# A nanobody against a bacterial 1,4-alpha-glucan branching enzyme

The target was a bacterial 1,4-alpha-glucan branching enzyme, or possibly one domain of it.

Target sequence: MAQANKITDHDRIRRWAEERGGRPARVRDTAGRGGGGVLRFDFQEKDEALEEIPWDEFFRIFDENKLALLEQDETASGKTSRFSKFVNR

Starting nanobody, numbered sequentially along the chain: QVQLVESGGGLVQPGGSLRLSCAASGSISSFLSIGWYRQAPGEQRESVASMYSRGSTSYADSVKGRFTISRDNAKNTVALQMNSLKPEDTAVYYCHAILGYYDELDDYWGQGTQVTVSS

Backbone model:
């Protein structure tokens, strides 16, 4: 299967998401928990489980929770991949 | 399925300007991203400027303030206005687009247009 990269650089993460149509988001109703909420990328037009947040808030939560993004650039077939997950640094 | 055709390259003196254009065969409103990469001989291809489906843009640090990406929906084109050109901007410039709906996305590349900045 294709290689995944573990990254923490904000500009690299933002570009990875935006060029794939992803928006910075949080799982709805998780903002009141310690850590500021559960981060996701929203790749769909309307996902009612997610609320879009500004990139500056997204990265504040990301850094405060010591997260990294495990992202795949290409699938095994050579197409551009949308697979990622947030992991501990 | 999507064809991208660049135009507007050429030879220009340092400090000059060029405007690149990318014509697309499909509607550019359906692209997740569209933009410009460049590659000089012996170097890796690098992103220059991109426009995303929600209208945000990004630029390489080396071109910020000098290059501007824009689109013309009526002509179905994306343009790169390049001002204050320097010899280090010499490269083949490629139009690049990403589109798709699910977990796997398709990339499309133009054939490239040469930009040479030389006295």
């Amino acid at each position: 299967m294709a290689q995944a990269n573990k990254i923490t650089d904000h500009d690299r993460i933002r570009r990875w998401a935006e060029e794939r149509g992803g928006r910075p988001a949080r799982v709805r109703d998780t903002a009141g928990r310690g850590g500021g909420g559960v981060l996701r990328f929203d790749f769909q037009e309307k996902d009612e489980a997610l609320e879009e947040i500004p990139w500056d808030e997204f990265f504040r939560i990301f850094d405060e929770n010591k997260l990294a993004l495990l992202e795949q650039d290409e699938t095994a077939s050579g197409k551009t991949s949308r697979f990622s997950k947030f992991v501990n640094r | 399925q999507v064809q991208l055709v660049e135009s507007g390259g050429g030879l220009v003196q340092p400090g000059g300007s060029l405007r690149l254009s990318c014509a697309a065969s499909g509607s550019i409103s359906s692209f997740l991203s569209i933009g410009w990469y460049r590659q000089a001989p012996g170097e890796q291809r690098e992103s220059v400027a991109s426009m995303y489906s929600r209208g945000s843009t990004s630029y390489a640090d080396s071109v910020k303030g000098r290059f501007t990406i824009s689109r013309d929906n009526a002509k179905n084109t994306v343009a790169l206005q390049m001002n204050s050109l320097k010899p280090e901007d010499t490269a083949v410039y490629y139009c690049h687009a990403i589109l798709g709906y699910y977990d796997e996305l398709d990339d499309y590349w133009g054939q490239g247009t040469q930009v040479t900045v030389s006295s």

All structures and outcomes here were computed predictions, untested by experiment.

## The CDR3 loop and CDR2 position 58

Round 1 tried D103E/E104D in the binder's CDR3. D103 had formed a backbone-to-backbone hydrogen bond with target R82, while E104 had rested against target T75 and K79 and hydrogen-bonded to S77. The prediction was severely impaired binding, and the starting design was kept. The variant could not be placed reliably on the target. A shorter side chain at 104 may have fallen short of S77, but the two replacements were not separated.

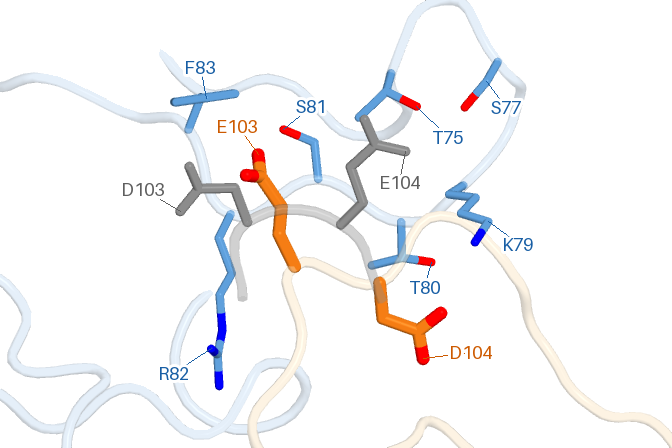
D103E/E104D overlaid on the earlier pose near target T75, S77, K79 and R82, with old side chains in gray, new ones in orange and target residues in blue. Each close-up shows one of several predicted models, with close polar atoms joined by dashes; the discussion ignores those that don't recur across predictions.

Round 2 altered the binder by S58Y/D103E. S58, in CDR2, had made no lasting contact, and D103 had held the backbone of target R82. The predicted grip tightened, and both replacements were carried forward. Y58 lay against target R15, and E103 kept the backbone bond. An aromatic ring offers a broad face to an arginine, so the new contact was a plausible source of the gain, though E103 may have contributed.

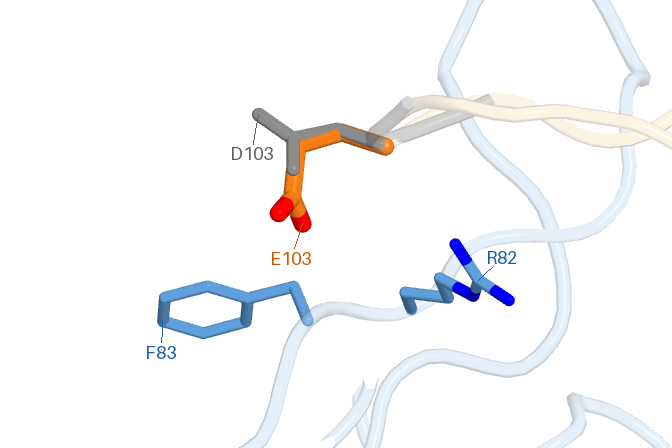
D103E beside target R82 and F83.

Round 3 combined S33H in CDR1 with Y58I. Both old residues had touched the target's helix, S33 at E19 and Y58 at R15. What the pair did was sharply reduce predicted binding relative to the best design so far, and it was dropped. No dependable pose emerged. Histidine may have been too large for the space beside E19, or isoleucine a poor substitute for the ring.

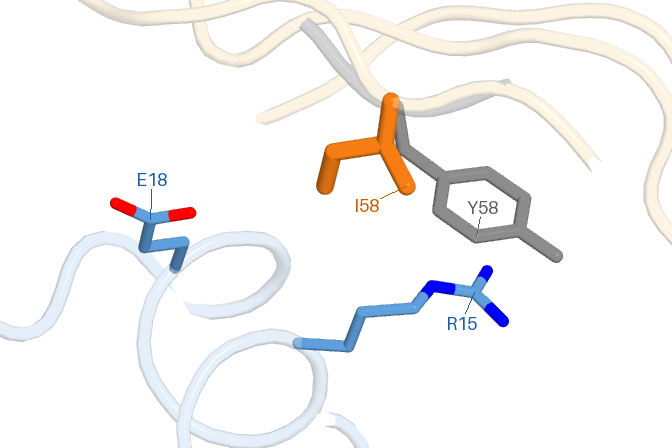
Y58I overlaid on the earlier pose, with target R15 and E18.

Round 4 tried Y58M/L105Y. Y58 had leaned on target R15, while L105, in CDR3, had nestled among target R20, T80 and R82 and paired its backbone with that of T80. This variant was predicted to bind far more loosely and was set aside. Its position on the target was uncertain. Tyrosine might have overfilled the leucine's site, although the ring at 58 was lost in the same step.

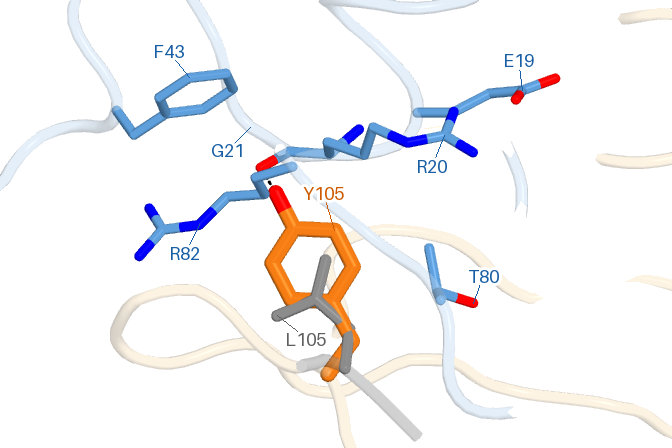
L105Y among target R20, F43, T80 and R82.

## CDR3 along target residues 75 to 82

Round 5 introduced Y101D/E104S. Y101 had made a backbone hydrogen bond with target R82, and E104 had reached target T75, S77 and K79. Modelling indicated impaired binding, so neither replacement was kept. D101 retained its bond to R82, but S104 had no stable partner. Binder Y102 gained a contact with target E45, and binder D107 a hydrogen bond to the backbone of target T80. However, backbone bonds were lost from binder Y102 and E103 to target R82, and from binder L105 to target T80, suggesting that the loop had shifted along the target's strand.

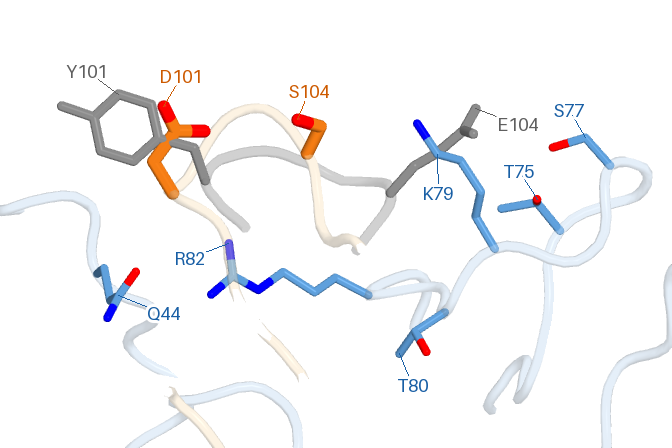
Y101D/E104S with target Q44, T75, S77, K79 and R82.

In round 6 the binder received E103W/E104N. E103 had paired with the backbone of target R82, next to E104's contacts with target T75, S77 and K79. Its computed grip loosened greatly, and the pair was discarded. There was no trustworthy pose to inspect. The replacements removed negative charge near the target's basic K79 and R82, added bulk at 103 and shortened 104, any of which could have mattered.

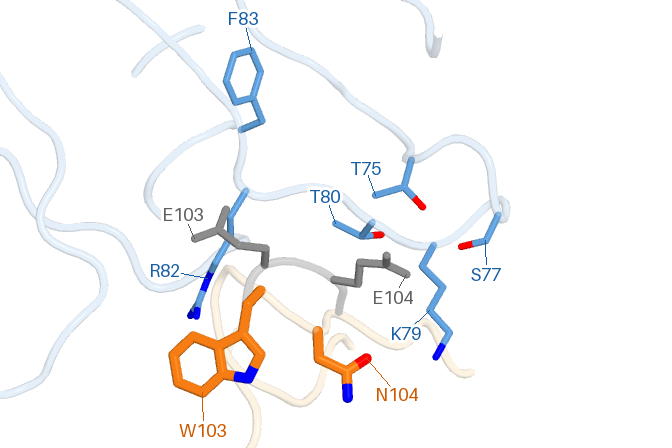
E103W/E104N superimposed on the earlier pose, near target T75, S77, K79 and R82.

## The CDR2 face and the middle of CDR3

Round 7 tested Y58E alone, exchanging the ring that lay on target R15 for an acid. Its effect was to reduce predicted binding steeply, and Y58 stayed. E58 still touched R15 and even formed a salt bridge with it, but it also sat close to target E18, and binder S56 lost its hydrogen bond to E18. Repulsion between the acids, perhaps with the loss of the ring, probably outweighed the salt bridge. A charge that complements one target residue also has to suit its neighbours.

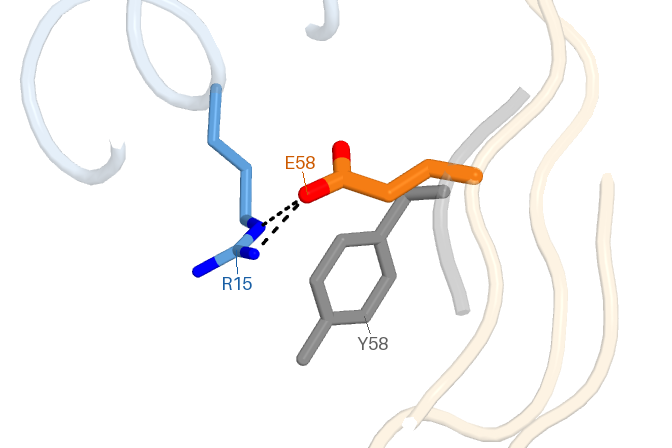
Y58E beside target R15.

Round 8 made the single replacement L105N, at the leucine lodged among target R20, T80 and R82. The variant was expected to bind far more loosely than the best design so far and was rejected. It had no well-defined placement. Asparagine is close to leucine in size but polar, so the site likely depended on nonpolar contact with the threonine and the hydrocarbon stems of the arginines.

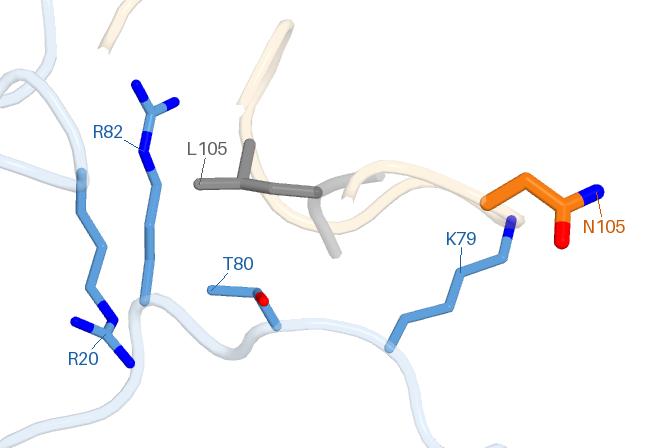
L105N laid over the earlier pose, with target R20, T80 and R82.

Round 9 tried S56N in CDR2, where serine had hydrogen-bonded to target E18. The prediction showed essentially unaltered binding, and S56 was retained. N56 bonded to the same glutamate. Both side chains can donate a hydrogen bond to a carboxylate, which probably made them interchangeable here.

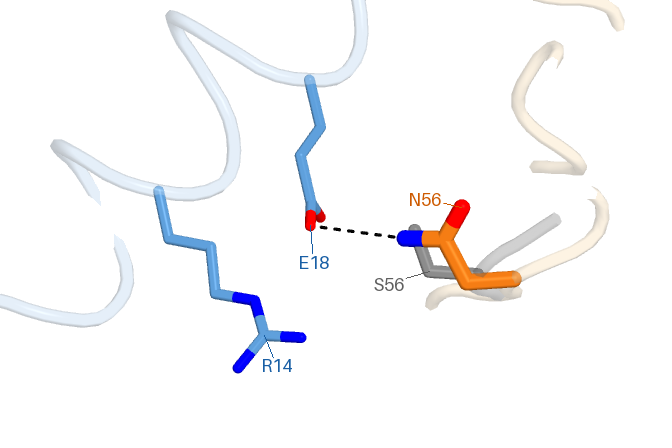
S56N with target R14 and E18.

Round 10 changed the binder by Y52R/L105I. Y52, in CDR2, had covered target E18 and E19, and L105 had sat against target R20, T80 and R82. The modelled hold became much weaker, and both old residues stayed. No reliable pose was found. Despite its complementary charge, arginine may have failed to replace the ring's flat surface, or isoleucine, which branches nearer the backbone, may have fitted poorly at 105.

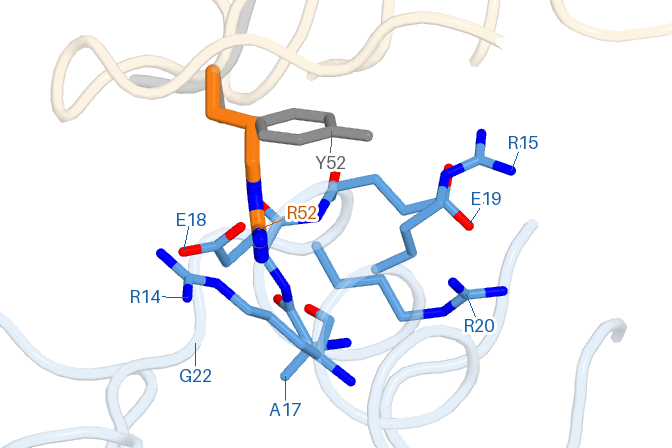
Y52R overlaid on the earlier pose, near target R15, E18 and E19.

Round 11 paired R54A in CDR2 with Y102H in CDR3. R54 had pressed against target R23, putting like charges together, and its initial salt bridge to target E52 was already absent. Y102 had made a backbone hydrogen bond with target R82. What these replacements did was boost predicted binding, and both entered the best design so far. A54 only grazed target E18 and R23, while H102 kept the backbone bond. Relief of repulsion with R23 was a likely explanation, but neither replacement was tested alone.

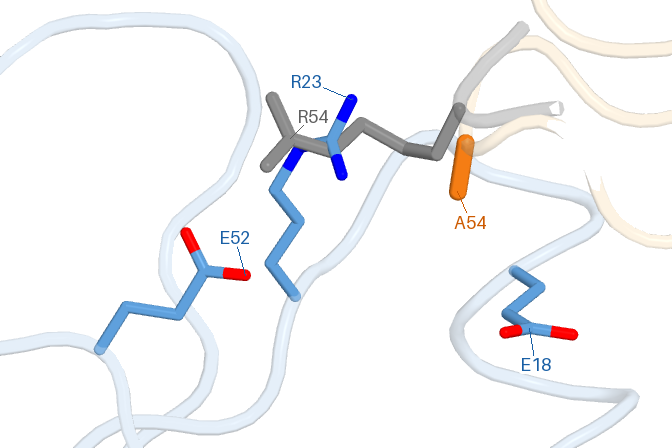
R54A with target E18, R23 and E52.

## Side chains along CDR3

Round 12 applied E104S by itself, at the glutamate that had touched target T75 and K79 and hydrogen-bonded to S77. This binder was predicted to hold the target more loosely, so E104 remained. S104 touched only K79. Serine was apparently too short to span the patch, and it also lacked a negative charge to complement the lysine.

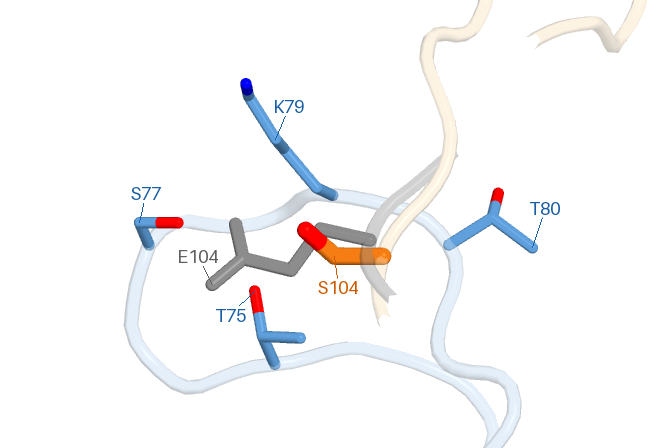
E104S beside target T75, S77 and K79.

Round 13 tried I98Y near the start of CDR3, where isoleucine had just brushed target E19. The computed result was greatly impaired binding, and I98 was kept. The variant had no credible pose, and the slight original contact did not explain so large a loss. The bigger ring may have crowded the interface or disturbed the shape of the loop.

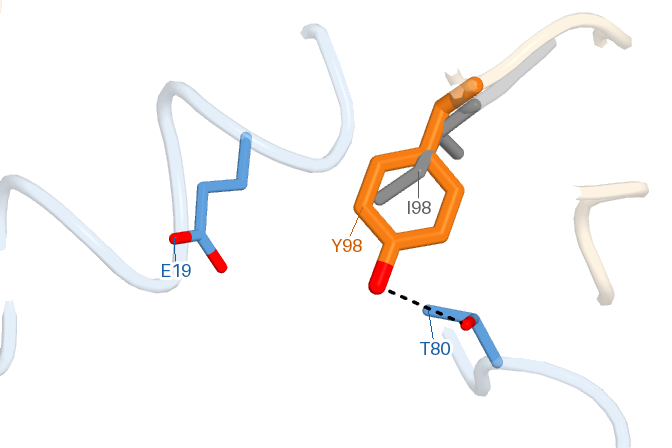
I98Y near target E19 and T80.

Round 14 shortened two binder side chains with E103D/L105A. E103 had bonded to the backbone of target R82, and L105 had occupied the site formed by target R20, T80 and R82. The predicted grip slackened drastically, and the variant was dropped. Its pose was unresolved. Aspartate at 103 had supported the backbone bond in the starting design, so the missing leucine side chain was the likelier cause, though this round did not isolate it.

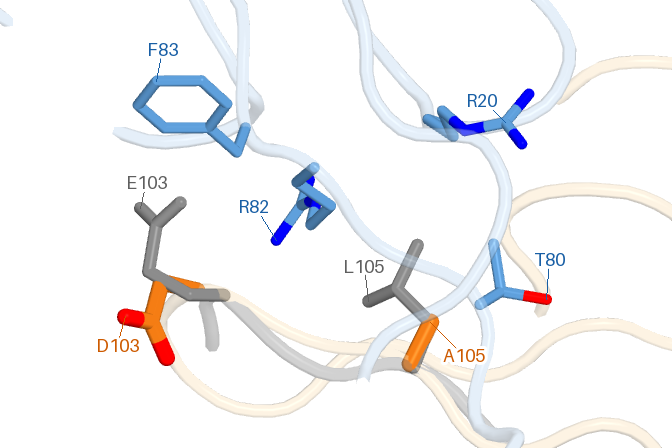
E103D/L105A with target R20, T80, R82 and F83.

## Positions across the three loops

Round 15 removed a hydroxyl group with Y58F, on the ring resting against target R15. This basically left predicted binding as it was, and Y58 was retained. F58 made the same contact with R15, suggesting that the ring did the useful work and the hydroxyl added little.

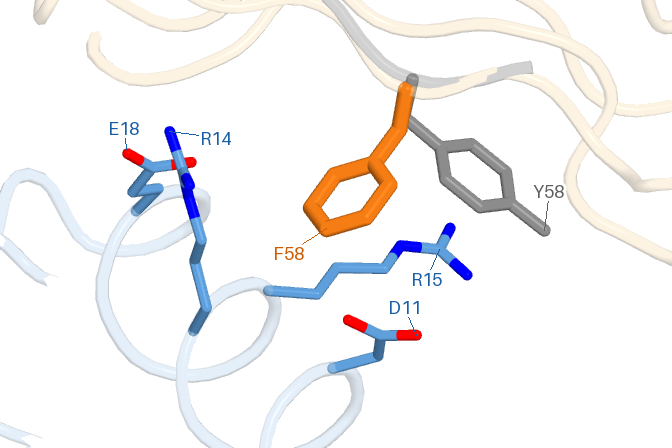
Y58F among target D11, R14, R15 and E18.

Round 16 tested L32W in CDR1, where leucine had lain against target R20, G21 and Q44. The variant was predicted to bind more tightly and became the best design so far. W32 touched the same residues, while binder Y52 gained contact with target R15 and binder A54 settled against target E18 and R23. The broad indole ring probably covered the end of the helix more fully and may have helped seat CDR2.

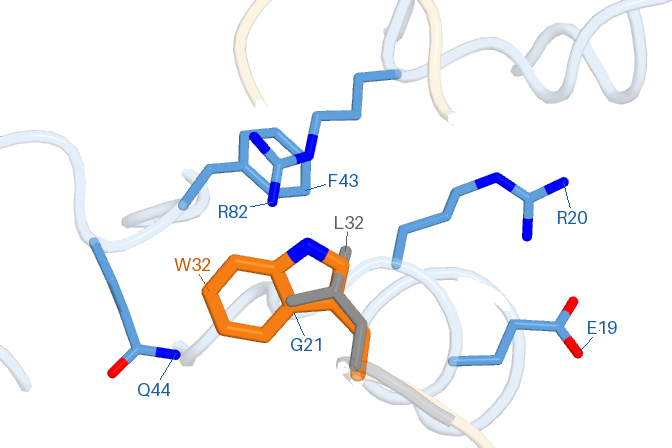
L32W with target R20, G21 and Q44.

Round 17 tried L99K in CDR3, where leucine had made no consistent contact with the target. Modelling gave practically unchanged binding, and L99 stayed. K99 found no steady partner either, so this side chain probably lay outside the interface.

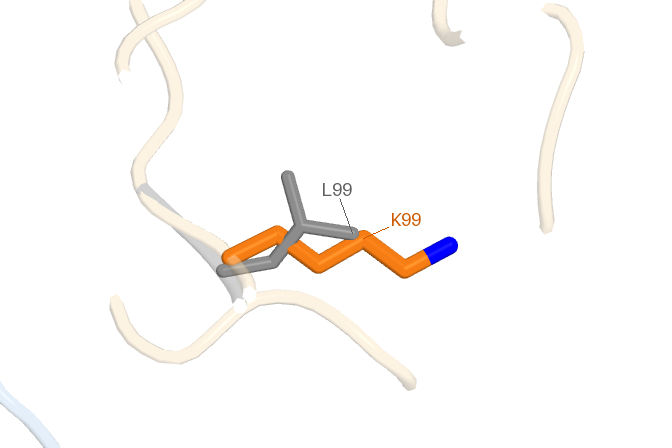
L99K, with no target residue near enough to be drawn.

## The complete interface

The overall best design came from round 16 and carried L32W/R54A/S58Y/Y102H/D103E. It was predicted to bind far better than the starting nanobody, and its interface was modelled with confidence.

Final sequence: QVQLVESGGGLVQPGGSLRLSCAASGSISSFWSIGWYRQAPGEQRESVASMYSAGSTYYADSVKGRFTISRDNAKNTVALQMNSLKPEDTAVYYCHAILGYHEELDDYWGQGTQVTVSS

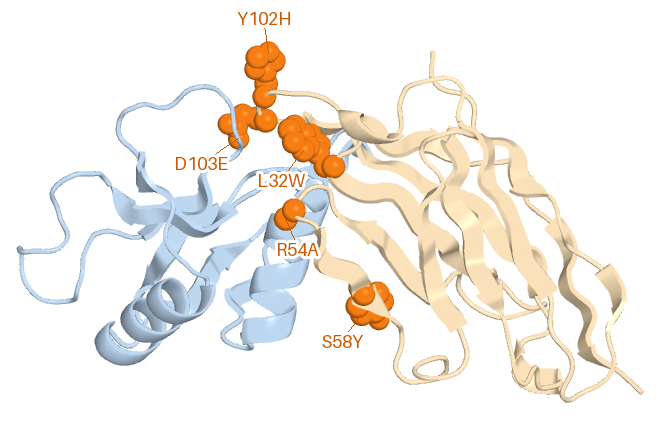
The whole final complex, with the target in pale blue, the binder in pale orange and side chains that differ from the start as orange spheres.

## What this target wants from a binder

The predictions favored a CDR3 running along target residues 75 to 82, held by backbone hydrogen bonds from binder positions 102 and 103 to R82 and from 105 to T80. They favored leucine at 105, among target R20, T80 and R82, and a long acidic side chain at 104, reaching target T75, S77 and K79. Every variant that changed either residue fared worse, although only L105N and E104S were tested alone. In the final model, binder D106 also formed a salt bridge with target K79, binder D107 bonded to target T80, and binder Y101 and H102 engaged target E45.

Around the target's helix, the predictions favored aromatic surfaces: tryptophan at binder position 32 against R20, G21 and Q44, and tyrosine or phenylalanine at 58 against R15. The retained binder Y52 spanned target R15, E18 and E19 and, like framework S47, hydrogen-bonded to R15. Serine or asparagine at 56 suited target E18. The best design had small residues at 33 and 54, though neither position was varied alone.

The predictions argued against an acid at 58 beside target E18, a polar residue such as asparagine at 105, a short side chain at 104 and a bulky ring at 98. More tentatively, they favored keeping positive charge at binder position 54 away from target R23.